Redesigning a nanobody against a bacterial ATP synthase delta subunit

The target is the delta subunit of a bacterial ATP synthase, the enzyme that makes most of the cell's ATP, and the binder is a nanobody of 117 residues. In this document, both structures and binding effects are inferred by computation, and none of them was observed in an experiment. Residues are numbered sequentially along each chain shown, not by an antibody scheme.

Target: MKKITAKQYATSLYQAIKEAEGDEQKQKIRNFLEVVKKRKDLKLLKKIFISFTEVYQKEEGILKAEVTFSRDLNSKIKEEVKNWLKDYTGRTATVEEKIDESILGGVIVKFEDTILDASLKNSLKRLQSSLLK

Starting nanobody: EVQLVESGGGLVQTGGSLRLSCTASGSISSFFNIGWYRQVPGTQYELVAGIIGESYTFYEDSVKGRFTISRDNAKNTLYLQMNSLKPEDTGMYYCAGFSLRRGGKSWGQGTQVTVSS

Backbone model:
Amino acid sequence: MKKITAKQYATSLYQAIKEAEGDEQKQKIRNFLEVVKKRKDLKLLKKIFISFTEVYQKEEGILKAEVTFSRDLNSKIKEEVKNWLKDYTGRTATVEEKIDESILGGVIVKFEDTILDASLKNSLKRLQSSLLK
Amino acid sequence: EVQLVESGGGLVQTGGSLRLSCTASGSISSFFNIGWYRQVPGTQYELVAGIIGESYTFYEDSVKGRFTISRDNAKNTLYLQMNSLKPEDTGMYYCAGFSLRRGGKSWGQGTQVTVSS
Repeated sequence: MKKITAKQYATSLYQAIKEAEGDEQKQKIRNFLEVVKKRKDLKLLKKIFISFTEVYQKEEGILKAEVTFSRDLNSKIKEEVKNWLKDYTGRTATVEEKIDESILGGVIVKFEDTILDASLKNSLKRLQSSLLK
Repeated sequence: EVQLVESGGGLVQTGGSLRLSCTASGSISSFFNIGWYRQVPGTQYELVAGIIGESYTFYEDSVKGRFTISRDNAKNTLYLQMNSLKPEDTGMYYCAGFSLRRGGKSWGQGTQVTVSS
């Protein structure tokens, strides 16, 4: 007898819905949850919830980005960074925010091996360099 | 695209109650799953309660029986009723949902809950 793990449930759900749209997708989700219920595995729902996000991110190649601001970021700015990252990389991004007042303003975006530094501190440093030439 | 905005946090005494609200800018029923996370500064986000599919709910063990998650699709609002609050429940509470249409997770900006002893 083999137990079904939360990760196996999540993988199966992903495979069932990745090509479905609209009402078909909703029906597949309902059917999946009825299977979980019939197998008496509803206690795994939290773990399935978490695992599905991880499976989706792995299968879709979602980019993780760290965004640093000098102040608390609001949802509008976070969404603008996500949109810019999608335009720049062609990939959907998730944003992890950091606050660092030492940058004096602006934004620093880090993802994979790339750093895009549009902070006020760095802009002033570049201006200083150009004046000394 | 779909923005989530939390409200209802505040300062409350041990044993008190709070009701958190999360309003979506679009249809909240379009989320495959949606839930509440909390974070004490310097720690990882903890998934506190969630709704998956149409009506299946789940809770983190430490809040089960004290917290109730619900959703009002007509108002595009997710709720978290928090009763019998403890100092350990103190943290920043975030609403987050996974949208299959966008293929990603949407997060709110958070609302602070502080439970005094």

The starting design was modelled against a largely helical face of the target. F32, in CDR1, packed on target residues L13, I29 and F52, while N33 beside it packed on F49. In CDR2, I52 sat on L33 and L45, and Y56 on L33, L42 and L45 with a hydrogen bond to E34. F58 lay against L45, K46 and F49, and E54 formed a salt bridge with R30. From CDR3, F98 packed on F52 and Y56, L100 packed on I17, Q25 and F52, and R102 paired with E79. Framework residue L47 covered K46, F49 and I50. The surface was thus greasy in the middle, with charged groups around it. Each variant below was built on the best design so far, called the baseline.

The first variant carried F32I, R102G and K105G. My guess is that F32I/R102G/K105G weakens binding, and the starting design stayed the baseline. F32 had packed on L13, I29 and F52, R102 had paired with E79, and the backbone of K105 had bonded to K82. The model gave no trustworthy pose for the variant, so its new contacts are unknown. Glycine cannot replace the charge of R102, and isoleucine lacks the ring of F32. Either loss may have contributed.

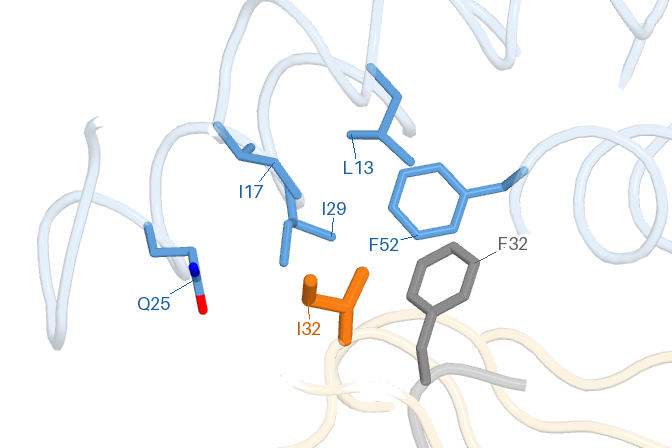
F32I in close-up, with the old side chain gray, the new one orange and target residues L13, I17, Q25, I29 and F52 blue. Throughout, dashed lines are the polar contacts of just the one model drawn; the description keeps to bonds found in a majority of the models.

The second variant carried E54N, Y56L and F98Y. With the starting design as the baseline, E54N/Y56L/F98Y was predicted to lower affinity for the target, and it was set aside. E54 had held a salt bridge to R30, Y56 had combined packing on three leucines with a hydrogen bond to E34, and F98 had covered F52 and Y56. Asparagine is uncharged and leucine cannot make a side-chain hydrogen bond, so lost polar partners probably mattered, though the three mutations cannot be separated.

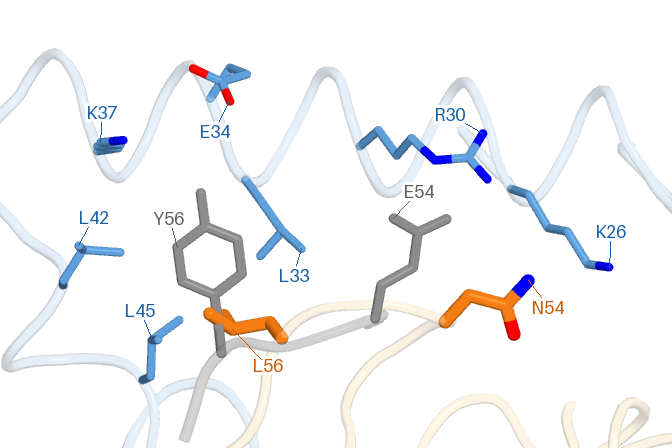
Y56L and E54N in close-up, near target residues K26, R30, L33, E34, K37, L42 and L45.

The next variant carried N33A, I52N and K105Y. Scored against the unchanged baseline, N33A/I52N/K105Y came out worse in predicted binding and was not kept. N33 had packed on F49, I52 on L33 and L45, and K105 had offered a backbone hydrogen bond to K82. I52N put a polar amide where a hydrocarbon side chain had met two leucines, a plausible source of the loss. The data do not show how much the other two mutations added.

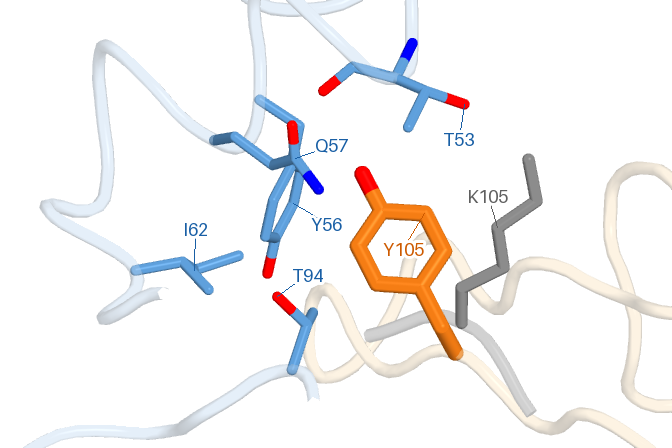
K105Y laid onto the earlier design's pose, near target residues T53, Y56, Q57, I62 and T94.

Then came F32L, F58H and G103V. If we introduce F32L/F58H/G103V, what we should expect to see is looser binding, so the baseline did not move. F32 had filled the space by L13, I29 and F52, F58 had packed on L45, K46 and F49, and G103 had made only slight contact with Y56 and I62. Leucine is smaller than phenylalanine and histidine more polar, so both changes probably cost greasy contact. The effect of valine at 103 is hidden among them.

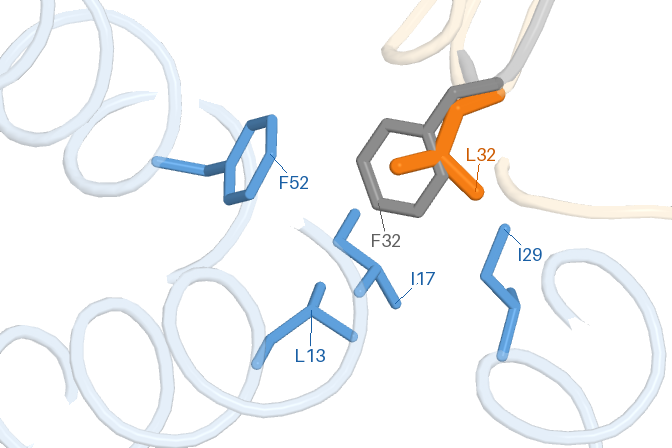
F32L laid onto the earlier design's pose, near target residues L13, I17, I29 and F52.

The following variant paired Y56W with G104S. My guess is that Y56W/G104S strengthens binding, and the pair became the new baseline. Y56 had packed on L33, L42 and L45 and hydrogen-bonded to E34. In the new model, W56 packed on L33, E34, K37 and L42, while S104, where glycine had made no steady contact, lightly met Q57. The pose also shifted: F98 gained Q57, the backbone of G103 bonded to Q57, and L100 lost Q25. Tryptophan's larger aromatic surface may have paid for the lost hydrogen bond, but the pair was only tested together.

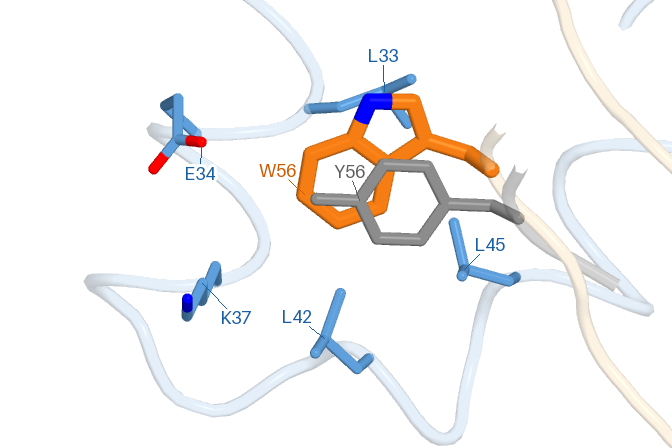
Y56W in close-up, near target residues L33, E34, K37, L42 and L45.

I52V and K105A were tried next. With the Y56W/G104S design as the baseline, I52V/K105A was predicted to lower affinity for the target by a wide margin, and it was rejected. In that baseline I52 packed on L45 and F49, whereas K105 only grazed T53. Valine is slightly smaller than isoleucine and would cover a little less of the greasy surface. Such modest changes do not explain so large a drop, and the contacts offer no better answer.

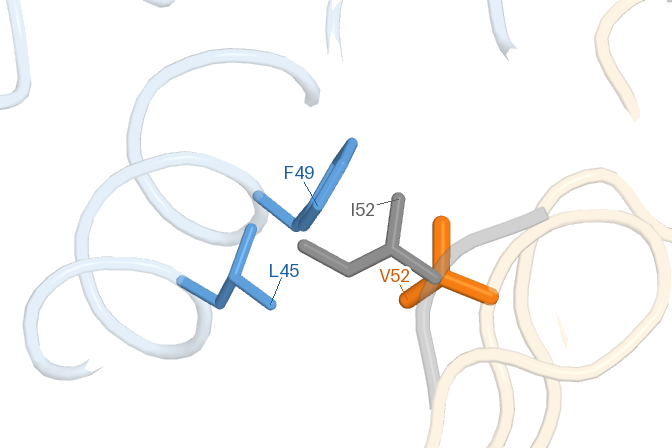
I52V in close-up, near target residues L45 and F49.

Another variant combined I34H, F58L and F98D. Scored against the same baseline, I34H/F58L/F98D came out far worse in predicted binding, and nothing was carried forward. I34 had made slight contact with F49, F58 had packed on L45, K46 and F49, and F98 on T53, Y56 and Q57. F98D replaced a large aromatic side chain with a small, negatively charged one, which is probably a poor match for the ring of Y56. The other two mutations may have added to the harm.

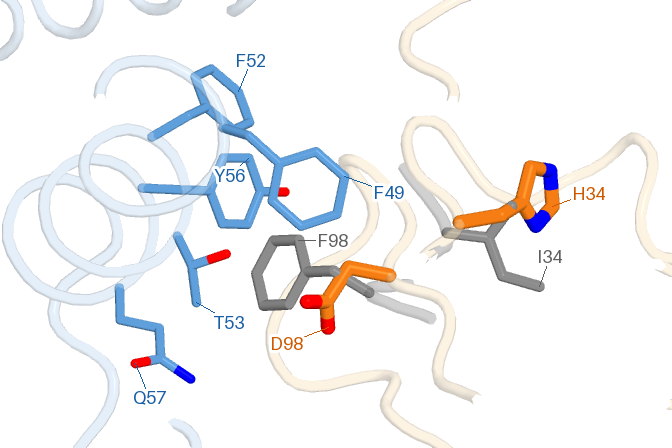
F98D and I34H laid onto the earlier design's pose, near target residues F49, F52, T53, Y56 and Q57.

The variant after that joined G50Y to S104T. If we introduce G50Y/S104T, what we should expect to see is much looser binding, and the baseline was kept. G50 had met F49 only lightly, and S104 had done the same with Q57. Tyrosine is far larger than glycine, so crowding near F49 is a reasonable suspicion. S104T is the milder change, adding one methyl group, but no variant tested it alone.

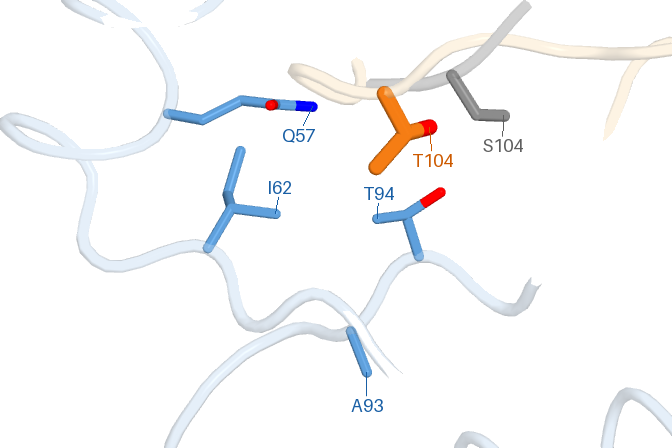
S104T in close-up, near target residues Q57, I62, A93 and T94.

L100D and S104L were then introduced together. My guess is that L100D/S104L weakens binding severely, so the baseline again stood. L100 had packed on F52 and Y56 and made a backbone hydrogen bond to Y56, while S104 had lightly touched Q57. Aspartate brings a negative charge to a place where a hydrocarbon side chain had faced two aromatic residues, which likely hurt. Whether S104L did damage of its own cannot be told.

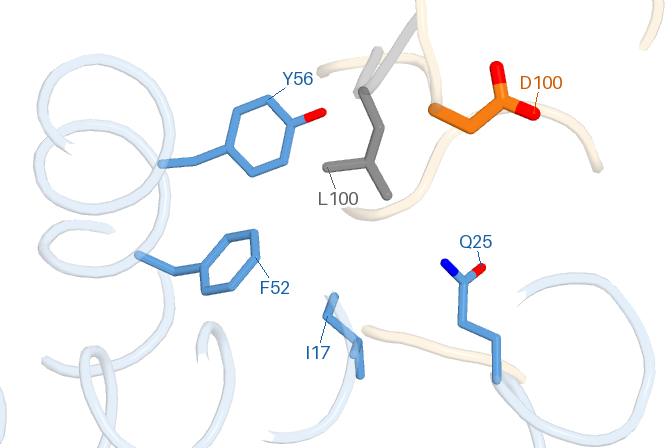
L100D laid onto the earlier design's pose, near target residues I17, Q25, F52 and Y56.

A more conservative variant carried I52L and F98L. With the baseline unchanged, I52L/F98L was predicted to lower affinity for the target, and it was dropped. I52 had packed on L45 and F49, and F98 on T53, Y56 and Q57. Both replacements are hydrophobic, so greasiness alone was evidently not enough. F98L gave up an aromatic ring beside Y56, while I52L kept the size and changed only the branching; either could be responsible.

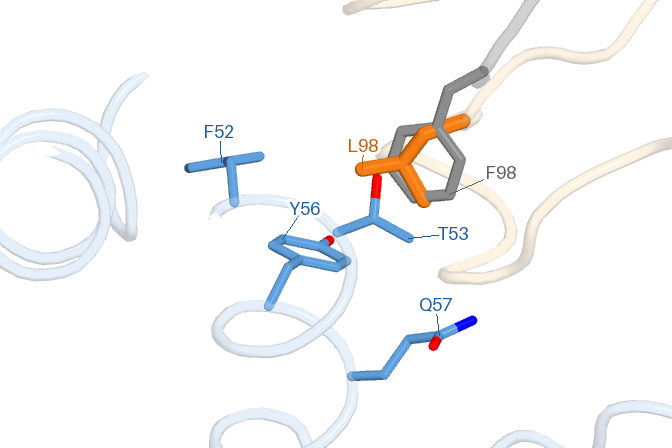
F98L in close-up, near target residues F52, T53, Y56 and Q57.

Next, F32W and L100F tested larger side chains. Scored against the same baseline, F32W/L100F came out worse in predicted binding and was discarded. F32 had packed on L13, I29 and F52, and L100 on F52 and Y56, with its backbone hydrogen bond to Y56. Both mutations added aromatic bulk, and there may have been no room for it around F52, which the two residues shared. The model gave no reliable pose with which to check this.

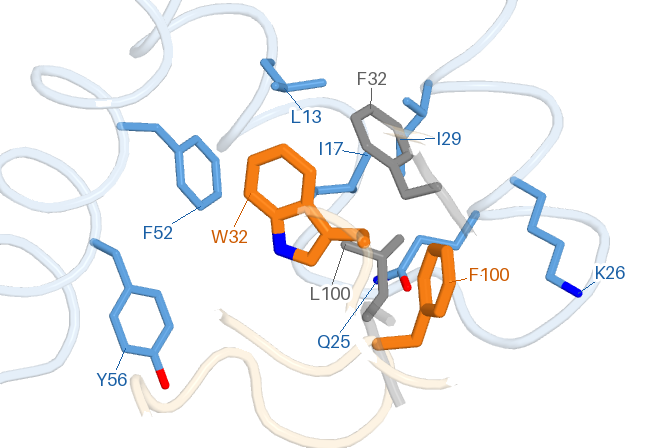
L100F and F32W in close-up, near target residues L13, I17, Q25, K26, I29, F52 and Y56.

The variant that followed held G35T and S104P. If we introduce G35T/S104P, what we should expect to see is much looser binding, and the baseline remained in place. G35 had only brushed F49, and S104 only Q57, so lost contacts do not account for the size of the fall. Proline is rigid and may have disturbed the shape of CDR3, while threonine added bulk at 35. The pair leaves the two possibilities tangled.

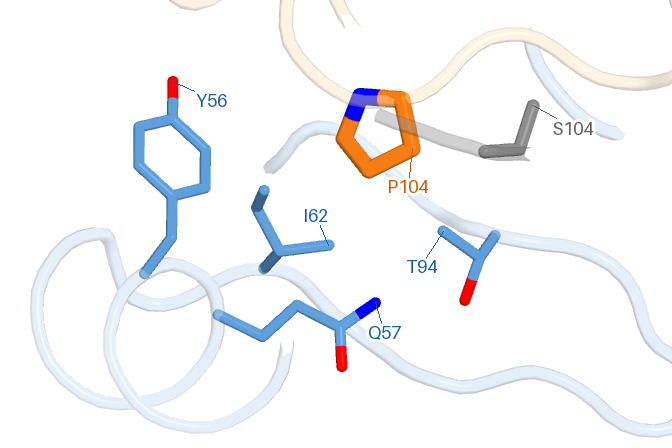
S104P in close-up, near target residues Y56, Q57, I62 and T94.

I51L and F58Y were paired next. My guess is that I51L/F58Y weakens binding, and the baseline was retained. I51 had made slight contact with F49, while F58 had packed firmly on L45, K46 and F49. Tyrosine keeps the ring of phenylalanine but adds a polar hydroxyl, which may have been unwelcome against L45 and F49. I51L was a small change at a lightly used position, though it cannot be cleared of blame.

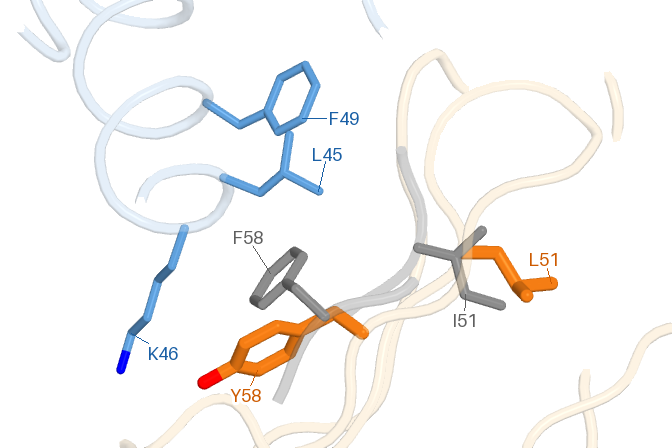
F58Y and I51L in close-up, near target residues L45, K46 and F49.

A triple variant brought in N33A, S55G and G103A. With the Y56W/G104S design as the baseline, N33A/S55G/G103A was predicted to raise affinity for the target by a wide margin, and it became the new baseline. A33 still packed on F49, as N33 had. A103 kept the backbone hydrogen bond to Q57 and newly packed on Y56 and E60, while position 55 had no steady contact before or after. The pose shifted, bringing F32 and F98 onto F49 and L100 back to Q25, while I52 left F49. The small nonpolar side chains at 33 and 103 probably suited their surroundings, but the gain belongs to the set.

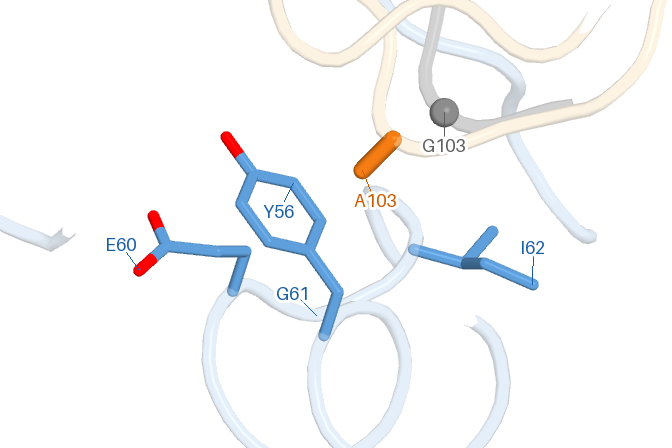
G103A in close-up, near target residues Y56, E60, G61 and I62.

F32H and F58D were tried on this design. Scored against the new baseline, F32H/F58D came out far worse in predicted binding and was not adopted. F32 had by then packed on L13, I29, F49 and F52, and F58 on L45, K46 and F49. Both mutations put polar groups into greasy surroundings, the likely trouble. Aspartate's charge could have suited K46, but evidently not enough to rescue the pair.

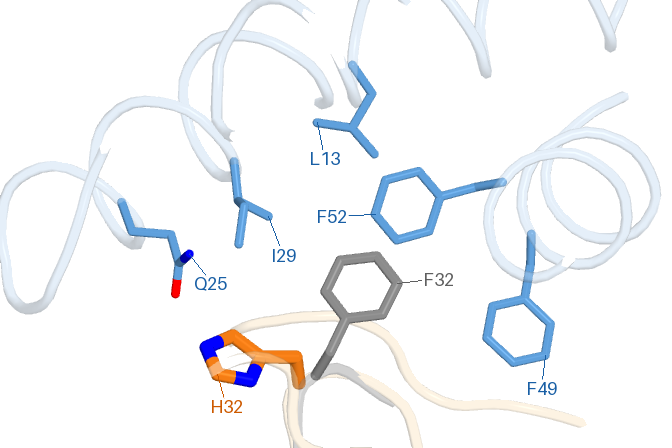
F32H laid onto the earlier design's pose, near target residues L13, Q25, I29, F49 and F52.

The next variant combined G53L and K105H. If we introduce G53L/K105H, what we should expect to see is tighter binding, and the pair was carried forward. G53 had made no steady contact, whereas L53 packed on I29. K105 had also lacked one, and H105 touched F49 only lightly. I52 regained L45 as well. A leucine meeting an isoleucine is a natural hydrophobic match, so G53L is the likelier contributor, though the two were never separated.

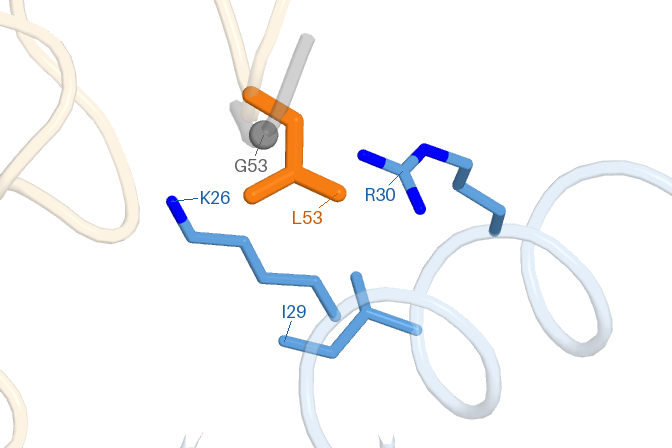
G53L in close-up, near target residues K26, I29 and R30.

That variant was the overall best, with predicted binding far better than that of the starting design. It differs from the start by N33A, G53L, S55G, Y56W, G103A, G104S and K105H, and its modelled interface is confident.

Final nanobody: EVQLVESGGGLVQTGGSLRLSCTASGSISSFFAIGWYRQVPGTQYELVAGIILEGWTFYEDSVKGRFTISRDNAKNTLYLQMNSLKPEDTGMYYCAGFSLRRASHSWGQGTQVTVSS

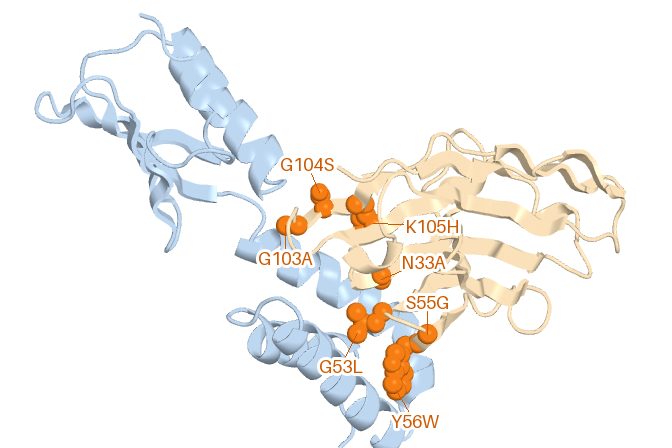
The whole final complex, with the target pale blue, the binder pale orange and the side chains that differ from the start shown as orange spheres.

Taken together, the predictions favor a binder that lays a greasy, well-fitted surface over the target's helices. Phenylalanine is favored at binder positions 32, 58 and 98, which meet L13, I29, L45, F49, F52 and Y56 between them. Smaller, more polar and, at 32, larger replacements all appeared in losing variants, though always in company. Isoleucine at 52 and leucine at 100 also look best left alone. At 56, a broad aromatic side chain is favored over leucine, and tryptophan came with a gain. Leucine at 53 is a promising way to reach I29.

Around this core, E54 should probably keep its negative charge opposite R30. Alanine at 33 and 103 appeared in the most improved variant, but alanine at 33 had also appeared in a losing one, so its value depends on its companions. At 104, serine is the safest choice, since threonine, leucine and proline each came with a large loss. The predictions advise against bulk at glycines 35 and 50, acids at 58, 98 or 100, and polar side chains at 52.